User: The target is an EthD domain-containing protein from Chaetothyriales.

Target sequence: MEYCQFLQPTMAPIEIHLVDLGVAEKSIPENTPVVMINLIKFKPQTTYPKGSPHSTLSGQEAYLTRYGGAFFQLSASMSSDSEQPTVKPLFLGKPQANLIAEPYGGKDIWDMVGIIWYPNFAAFRKLLESKDYQEQALPHRLASIEEYRLYAATELSL

Starting binder: GIPEILDYLYEKAEDNQDAKDFINQIRNVYAKKPHETELIKMYITMAAIVVKESMKRRARERGGGQ

The predicted pose of the binder on its target:
């Protein structure tokens, strides 16, 4: 019993939600390119709501094909409507090790790192707050991801 | 070239319809924006990861069948 008093049966997994992007935008330089740094741990199998038309896949496969396909089509559609550059995936990698020792490194184990360039944070926000993203892409993100870190960064200038 | 790589991956996807649909999306992007080389390469990498996993899954099913 004592080994379990801090471990309670969890409810269904809590959906991984973004912060209010309008609030976050206030602390991010306007009209400045941003790089989104993603650390992703995939679910072994997707968890879609009951009644979903989507068959079960591994989290990685669903993320890459279903989410990735929807995301890039929607982002490409936004670029076609403006003169701004296309959103650019800069790096897709497999983390091999956490090199920071305990206690500061913790037990972070990640399946994928993705680094994606945006022309500015407003472009990122517009995409993610769009109804099409929420209907076509978001369900696959929520079904496929177990744990997530997402940082918006701007280049340090000289 | 890129069309030959996509044809190869499409064939190796076999019955994985999600992978095939994704590869067709890559074909469409390539046809419309052939000069976006970094984007196309990333798409191909994503497709290759999925197809490789499909091939491993099929090999386990065939080798471990009852």
């Amino acid at each position: 019993m004592e080994y379990c008093q801090f471990l309670q049966p969890t409810m269904a997994p809590i959906e991984i939600h973004l912060v209010d992007l309008g609030v976050a935008e206030k602390s991010i330089p306007e009209n400045t390119p941003v790089v989104m740094i993603n650390l992703i741990k995939f679910k072994p199998q997707t968890t879609y709501p009951k009644g979903s038309p989507h068959s079960t896949l591994s989290g990685q496969e669903a993320y890459l094909t279903r989410y990735g396909g929807a995301f890039f089509q929607l982002s490409a559609s936004m670029s076609s409507d403006s003169e701004q550059p296309t959103v650019k995936p800069l790096f897709l990698g497999k983390p091999q090790a956490n090199l920071i020792a305990e206690p500061y490194g913790g037990k972070d184990i990640w399946d994928m790192v993705g680094i994606i360039w945006y022309p500015n944070f407003a472009a990122f926000r517009k995409l993610l707050e769009s109804k099409d993203y929420q209907e076509q892409a978001l369900p696959h993100r929520l079904a496929s991801i177990e744990e997530y870190r997402l940082y918006a960064a701007t280049e340090l200038s000289l | 070239g890129i069309p030959e790589i996509l044809d190869y991956l499409y064939e190796k996807a076999e019955d994985n319809q999600d992978a095939k649909d994704f590869i067709n999306q890559i074909r469409n992007v390539y046809a419309k924006k052939p000069h976006e080389t970094e984007l196309i390469k990333m798409y191909i990498t994503m497709a290759a990861i999925v197809v490789k996993e499909s091939m491993k899954r099929r090999a386990r099913e065939r080798g471990g069948g009852q």

Advisor: All structures and outcomes here are computed, and none has been checked by experiment.

User: What does Q25E/Y43K/T45P/V50D do to the binder?

Advisor: Gln25 lies against target Gly69, Tyr43 against Phe72, and Val50 against Glu61, Leu64 and Thr65, while Thr45 grazes Leu92. The modelled interface deteriorates sharply, leaving no reliable placement. Charges at packed positions and a proline within helix 3 are all plausible causes.

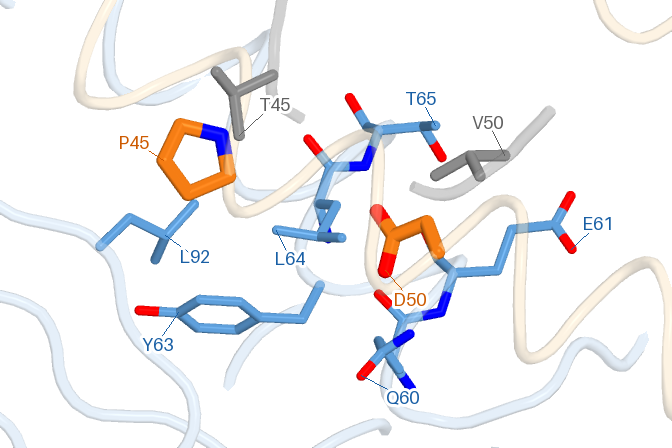
V50D and T45P overlaid on the earlier pose near target Glu61, Leu64, Thr65 and Leu92, with old side chains gray, new ones orange and target residues blue. These views use one predicted model apiece and draw its polar contacts as dashes; the text goes by what most predictions agree on, which may be fewer bonds.

User: And Q25W/E36L?

Advisor: Gln25 meets target Gly69, and loop residue Glu36 hydrogen-bonds to Thr86. The candidate scores below the incumbent. Trp25 reaches Gln73 and Ala76, but Leu36 finds no lasting partner, and the binder moves, losing contacts elsewhere. The bulky indole may displace it.

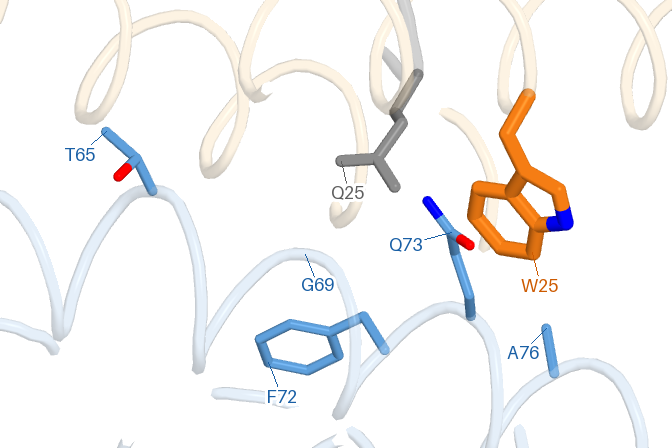
Q25W beside target Gly69, Gln73 and Ala76.

User: What about V50Y alone?

Advisor: Val50, in helix 3, nestles against target Glu61, Leu64 and Thr65. Tyrosine is expected to reduce affinity greatly. No dependable complex emerges, suggesting too little room for a ring.

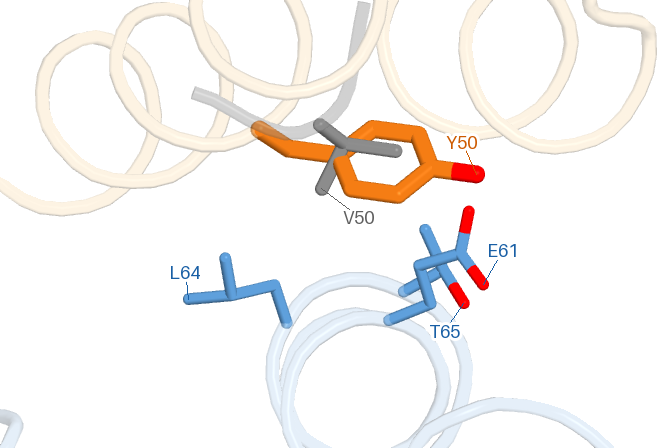
V50Y with target Glu61, Leu64 and Thr65.

User: How does K12E/F22Y/K41R/E53D fare?

Advisor: Phe22 covers target Thr65 and Gly69, Glu53 brushes Gln60, and the lysines make no persistent contact. It is inferior by the score. The contacts are essentially unchanged and do not explain why.

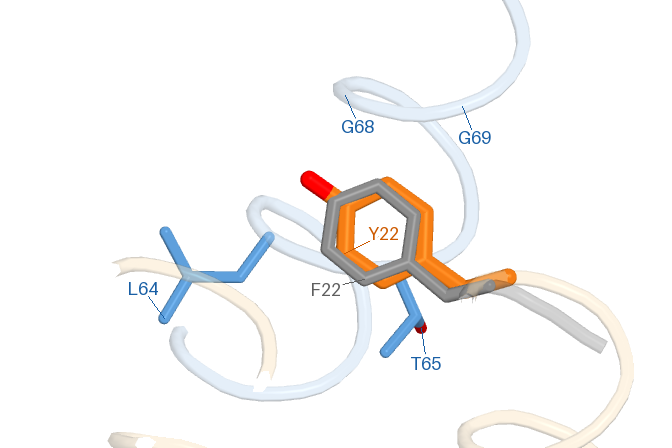
F22Y over target Thr65 and Gly69.

User: And F22W?

Advisor: This replaces the same helix 2 ring over target Thr65 and Gly69. The candidate scores far below the incumbent and cannot be placed with confidence. The shallow surface at the glycine probably fits phenylalanine too closely to accept an indole.

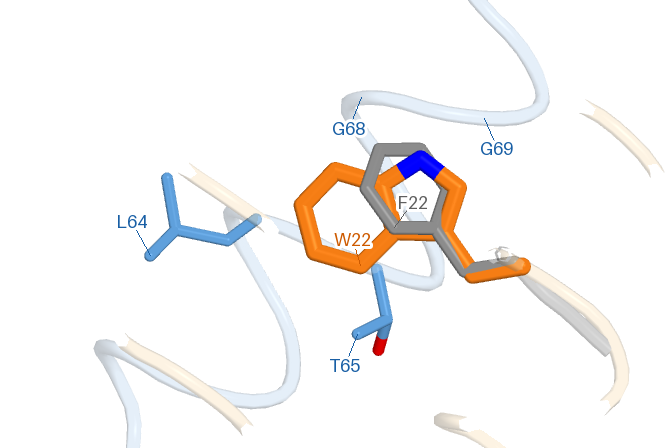
F22W overlaid on the earlier pose by target Thr65, Gly68 and Gly69.

User: What happens with Q17T/Q25L?

Advisor: Both are in helix 2, where Gln17 has no regular partner and Gln25 touches target Gly69. The modelled interface improves, making this the incumbent. Thr17 stays uninvolved, while Leu25 spans Gly69 and Gln73. Binder Ile26, Val29 and Ile40 gather around target Phe72 as Met46 leaves it. Leucine's nonpolar packing is the likelier cause, though it is not tested alone.

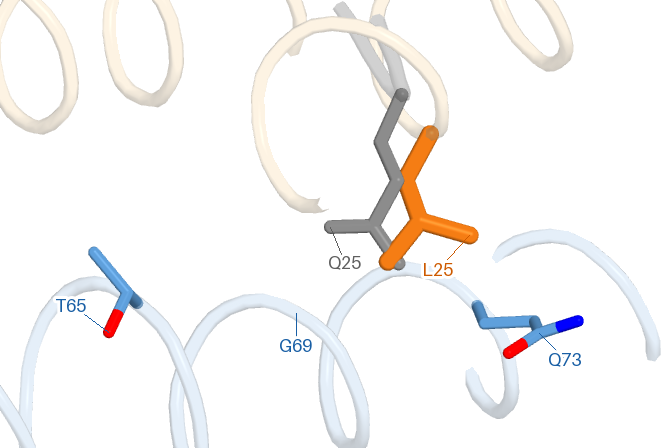
Q25L against target Gly69 and Gln73.

User: How about I26Y/E38Y/Y43L/R57K?

Advisor: Ile26 and Tyr43 touch target Phe72, with Tyr43 also on Gly68. Glu38 skims Pro89, and Arg57 forms a salt bridge with Glu61. Predicted affinity falls steeply. Tyr38 gains Leu90 and Leu43 keeps Phe72, but binder residues 26, 29 and 40 leave that ring and Lys57 drops the bridge. Either loss could matter.

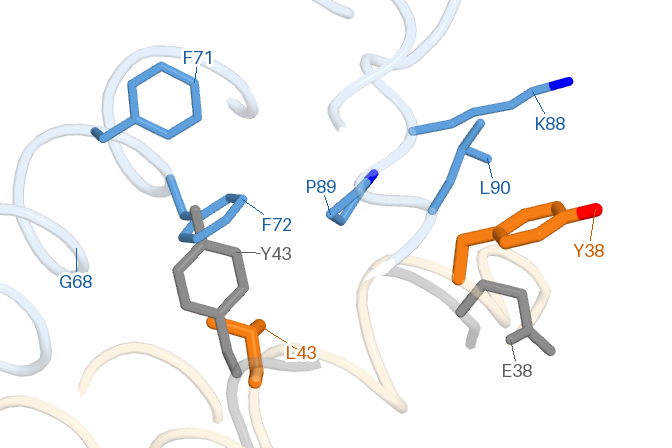
Y43L and E38Y near target Phe72, Pro89 and Leu90.

User: And A19S/K33M/E36N/Y43F?

Advisor: Ala19 and Glu36 lightly touch target Thr65 and Ser79 respectively, Lys33 hydrogen-bonds to the Ala76 backbone, and Tyr43 meets Gly68 and Phe72. This scores below the incumbent. Ser19 remains marginal, Asn36 detaches, Phe43 keeps only Phe72, and Met33 rests on Ala76 without the hydrogen bond. A looser loop may contribute.

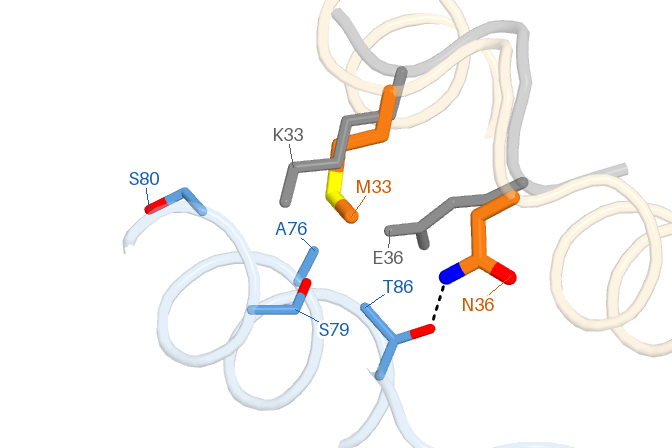
K33M and E36N near target Ala76 and Ser79.

User: What does D18N/V29F/V50M/E53H give?

Advisor: Asp18 touches target Leu57 and pairs with Arg66. Val29 meets Phe72, Val50 sits by Leu64, and Glu53 brushes Gln60. The candidate is far inferior by the score, with no trustworthy pose. Removing the charge or enlarging either valine could be responsible.

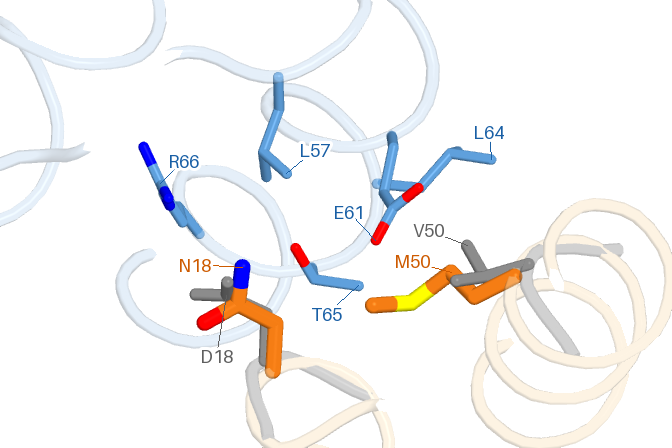
D18N and V50M overlaid on the earlier pose near target Leu57, Leu64 and Arg66.

User: What about D18S/R57H?

Advisor: Asp18 and Arg57 form salt bridges with target Arg66 and Glu61 respectively. The modelled interface deteriorates. Ser18 only skims the surface and His57 has no stable partner, so the lost charge pairs are a likely explanation.

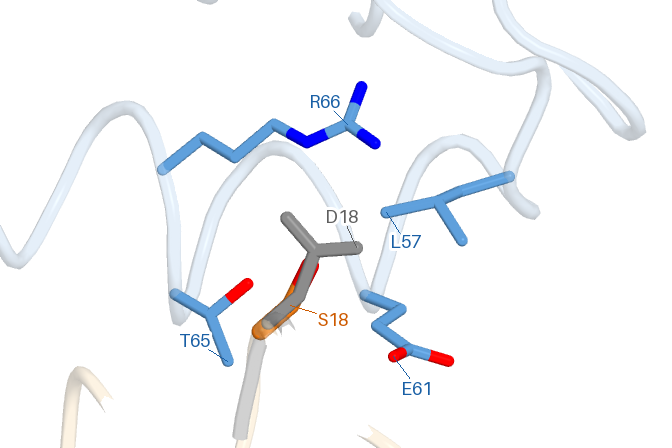
D18S near target Leu57, Glu61 and Arg66.

User: And D18Y/L25I/E36Q/R57K?

Advisor: The same bridging residues change, along with Leu25, on target Gly69 and Gln73, and Glu36, near Ser79. A large reduction in affinity is expected. Ile25 keeps its contacts, and Tyr18 and Gln36 hydrogen-bond to Ser55 and Ser79 respectively. These apparently cannot replace the salt bridges, which both disappear.

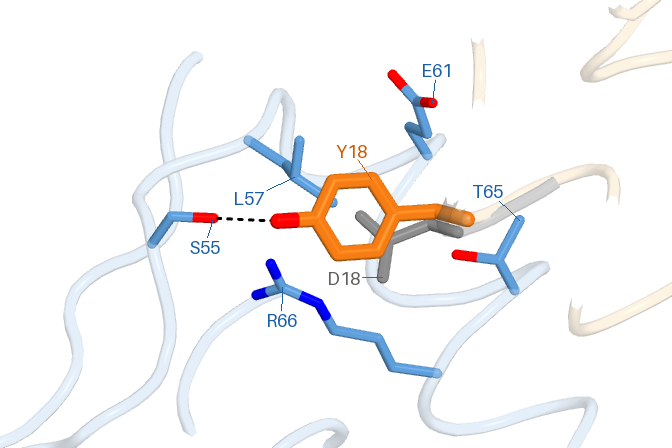
D18Y with target Ser55, Leu57 and Arg66.

User: How does D18W do alone?

Advisor: Asp18 lies between target Leu57 and Arg66. The candidate falls far below the incumbent by the score, and its placement is uncertain. Like the other replacements here, tryptophan removes the charge facing Arg66, and its bulk may add crowding.

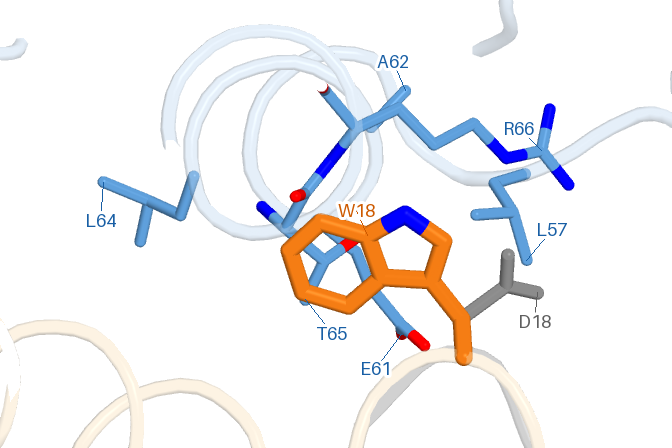
D18W overlaid on the earlier pose by target Leu57 and Arg66.

User: What about A19E/L25F?

Advisor: Ala19 grazes target Thr65, and Leu25 lies on Gly69 and Gln73. The modelled interface deteriorates badly. Glu19 approaches the like-charged Glu61, Phe25 moves to Phe72 and Gln73, and binder Asn16, Asp18 and Phe22 lose contacts. Repulsion and bulk may both push helix 2 aside.

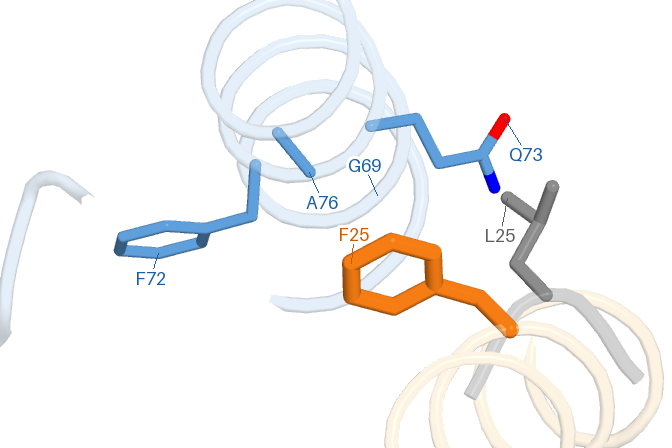
L25F near target Gly69, Phe72 and Gln73.

User: And Y43A?

Advisor: Tyr43, in helix 3, rests on target Gly68 and Phe72. Alanine is expected to enhance affinity greatly, and the candidate becomes the incumbent. Ala43 still touches Phe72, while binder Phe22 gains Gly68, Leu39 gains Ser75, and Glu36 hydrogen-bonds to Ser79. Removing the ring probably lets the helices settle closer. The earlier replacements here were larger and came with other mutations.

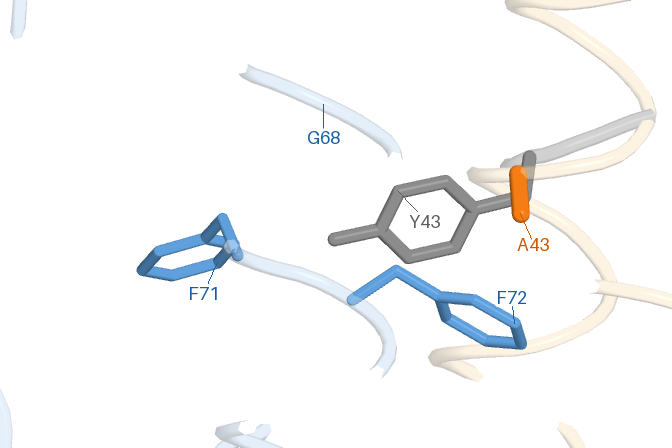
Y43A beside target Gly68, Phe71 and Phe72.

User: What does A19L/E36L/T37I/A47V do?

Advisor: Ala19 brushes target Thr65, Glu36 hydrogen-bonds to Ser79, and Thr37 and Ala47 lack consistent contacts. The candidate is superior by the score and takes over as incumbent. Leu19 presses on Thr65, Leu36 sits among Ala76, Ser79 and Pro85, and Ile37 and Val47 remain uninvolved. Added nonpolar packing probably helps, though no mutation is isolated. Leu36 found no partner alongside Trp25, so its fit seems to depend on context.

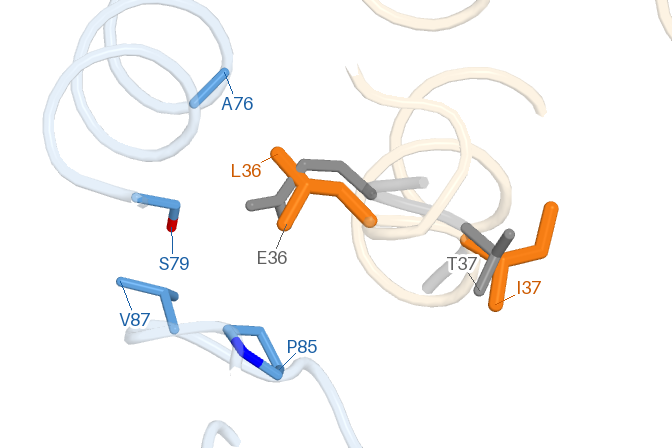
E36L and T37I near target Ala76, Ser79 and Pro85.

User: And E38P?

Advisor: Glu38, early in helix 3, leans on target Lys88. The score is essentially unchanged, and the incumbent stays. Pro38 keeps that contact, although binder Leu36 loses Pro85. A helix's first turn often tolerates proline.

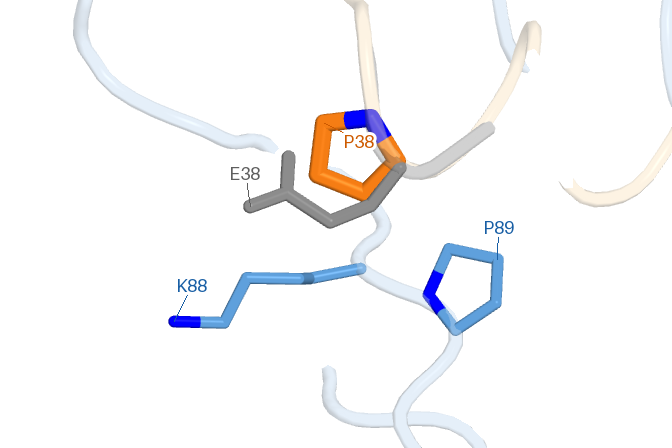
E38P beside target Lys88 and Pro89.

User: How about F22M/L39V?

Advisor: Phe22 covers target Thr65, Gly68, Gly69 and Phe72, while Leu39 meets Phe72, Ser75, Ala76 and Pro89. The candidate scores below the incumbent. Met22 retains only Thr65 and Gly69, and Val39 touches just Phe72 and Val87. Both probably fill their spaces less well.

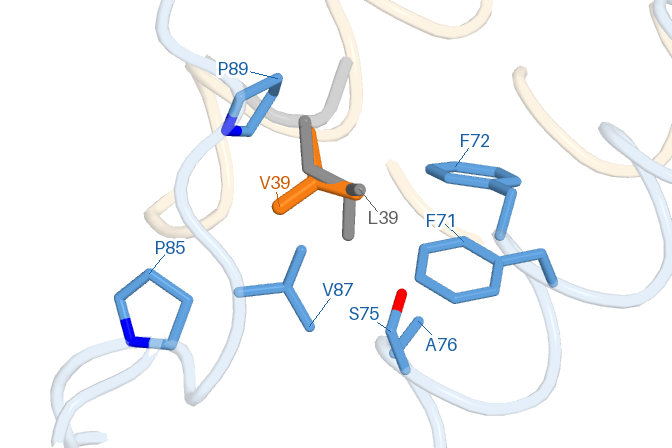
L39V among target Phe72, Ser75, Ala76, Val87 and Pro89.

User: Which design comes out best, and what does this target want?

Advisor: The best carries Q17T/A19L/Q25L/E36L/T37I/Y43A/A47V. It scores far above the start, with a confidently predicted interface.

Final binder: GIPEILDYLYEKAEDNTDLKDFINLIRNVYAKKPHLIELIKMAITMVAIVVKESMKRRARERGGGQ

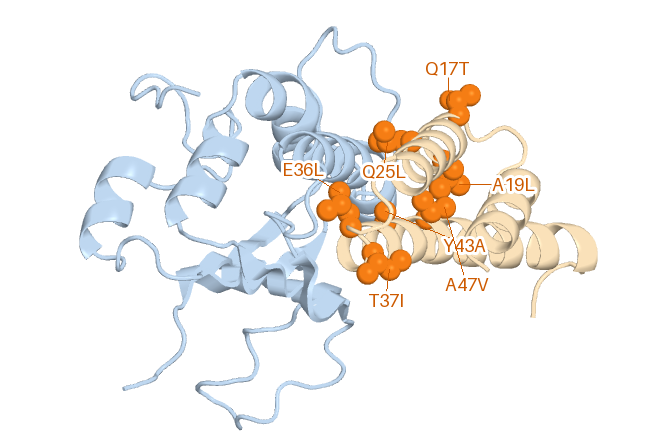
The final complex, with the target pale blue, the binder pale orange and mutated side chains as orange spheres.

The predictions favor a close nonpolar fit around target Phe72, supplied by binder Phe22, Leu25, Ile26, Val29, Leu39, Ile40 and Ala43. Position 43 does best small, and position 22 with phenylalanine lying over target Gly68 and Gly69. Compact Val50 suits the surface at target Leu64, and leucines at binder positions 19 and 36 appear to extend the packing.

At the edges, they favor an acidic residue at binder position 18 facing target Arg66, and hydrogen-bond donors such as Asn16 and Lys33. Keeping Arg57 is prudent, though it is never changed alone and its salt bridge is absent from the final model.

They disfavor tryptophan at binder positions 18 and 22, and tyrosine at 43 and 50. Evidence from combined mutations also argues, less firmly, against aromatics at 25, acids near target Glu61 and proline in the middle of helix 3.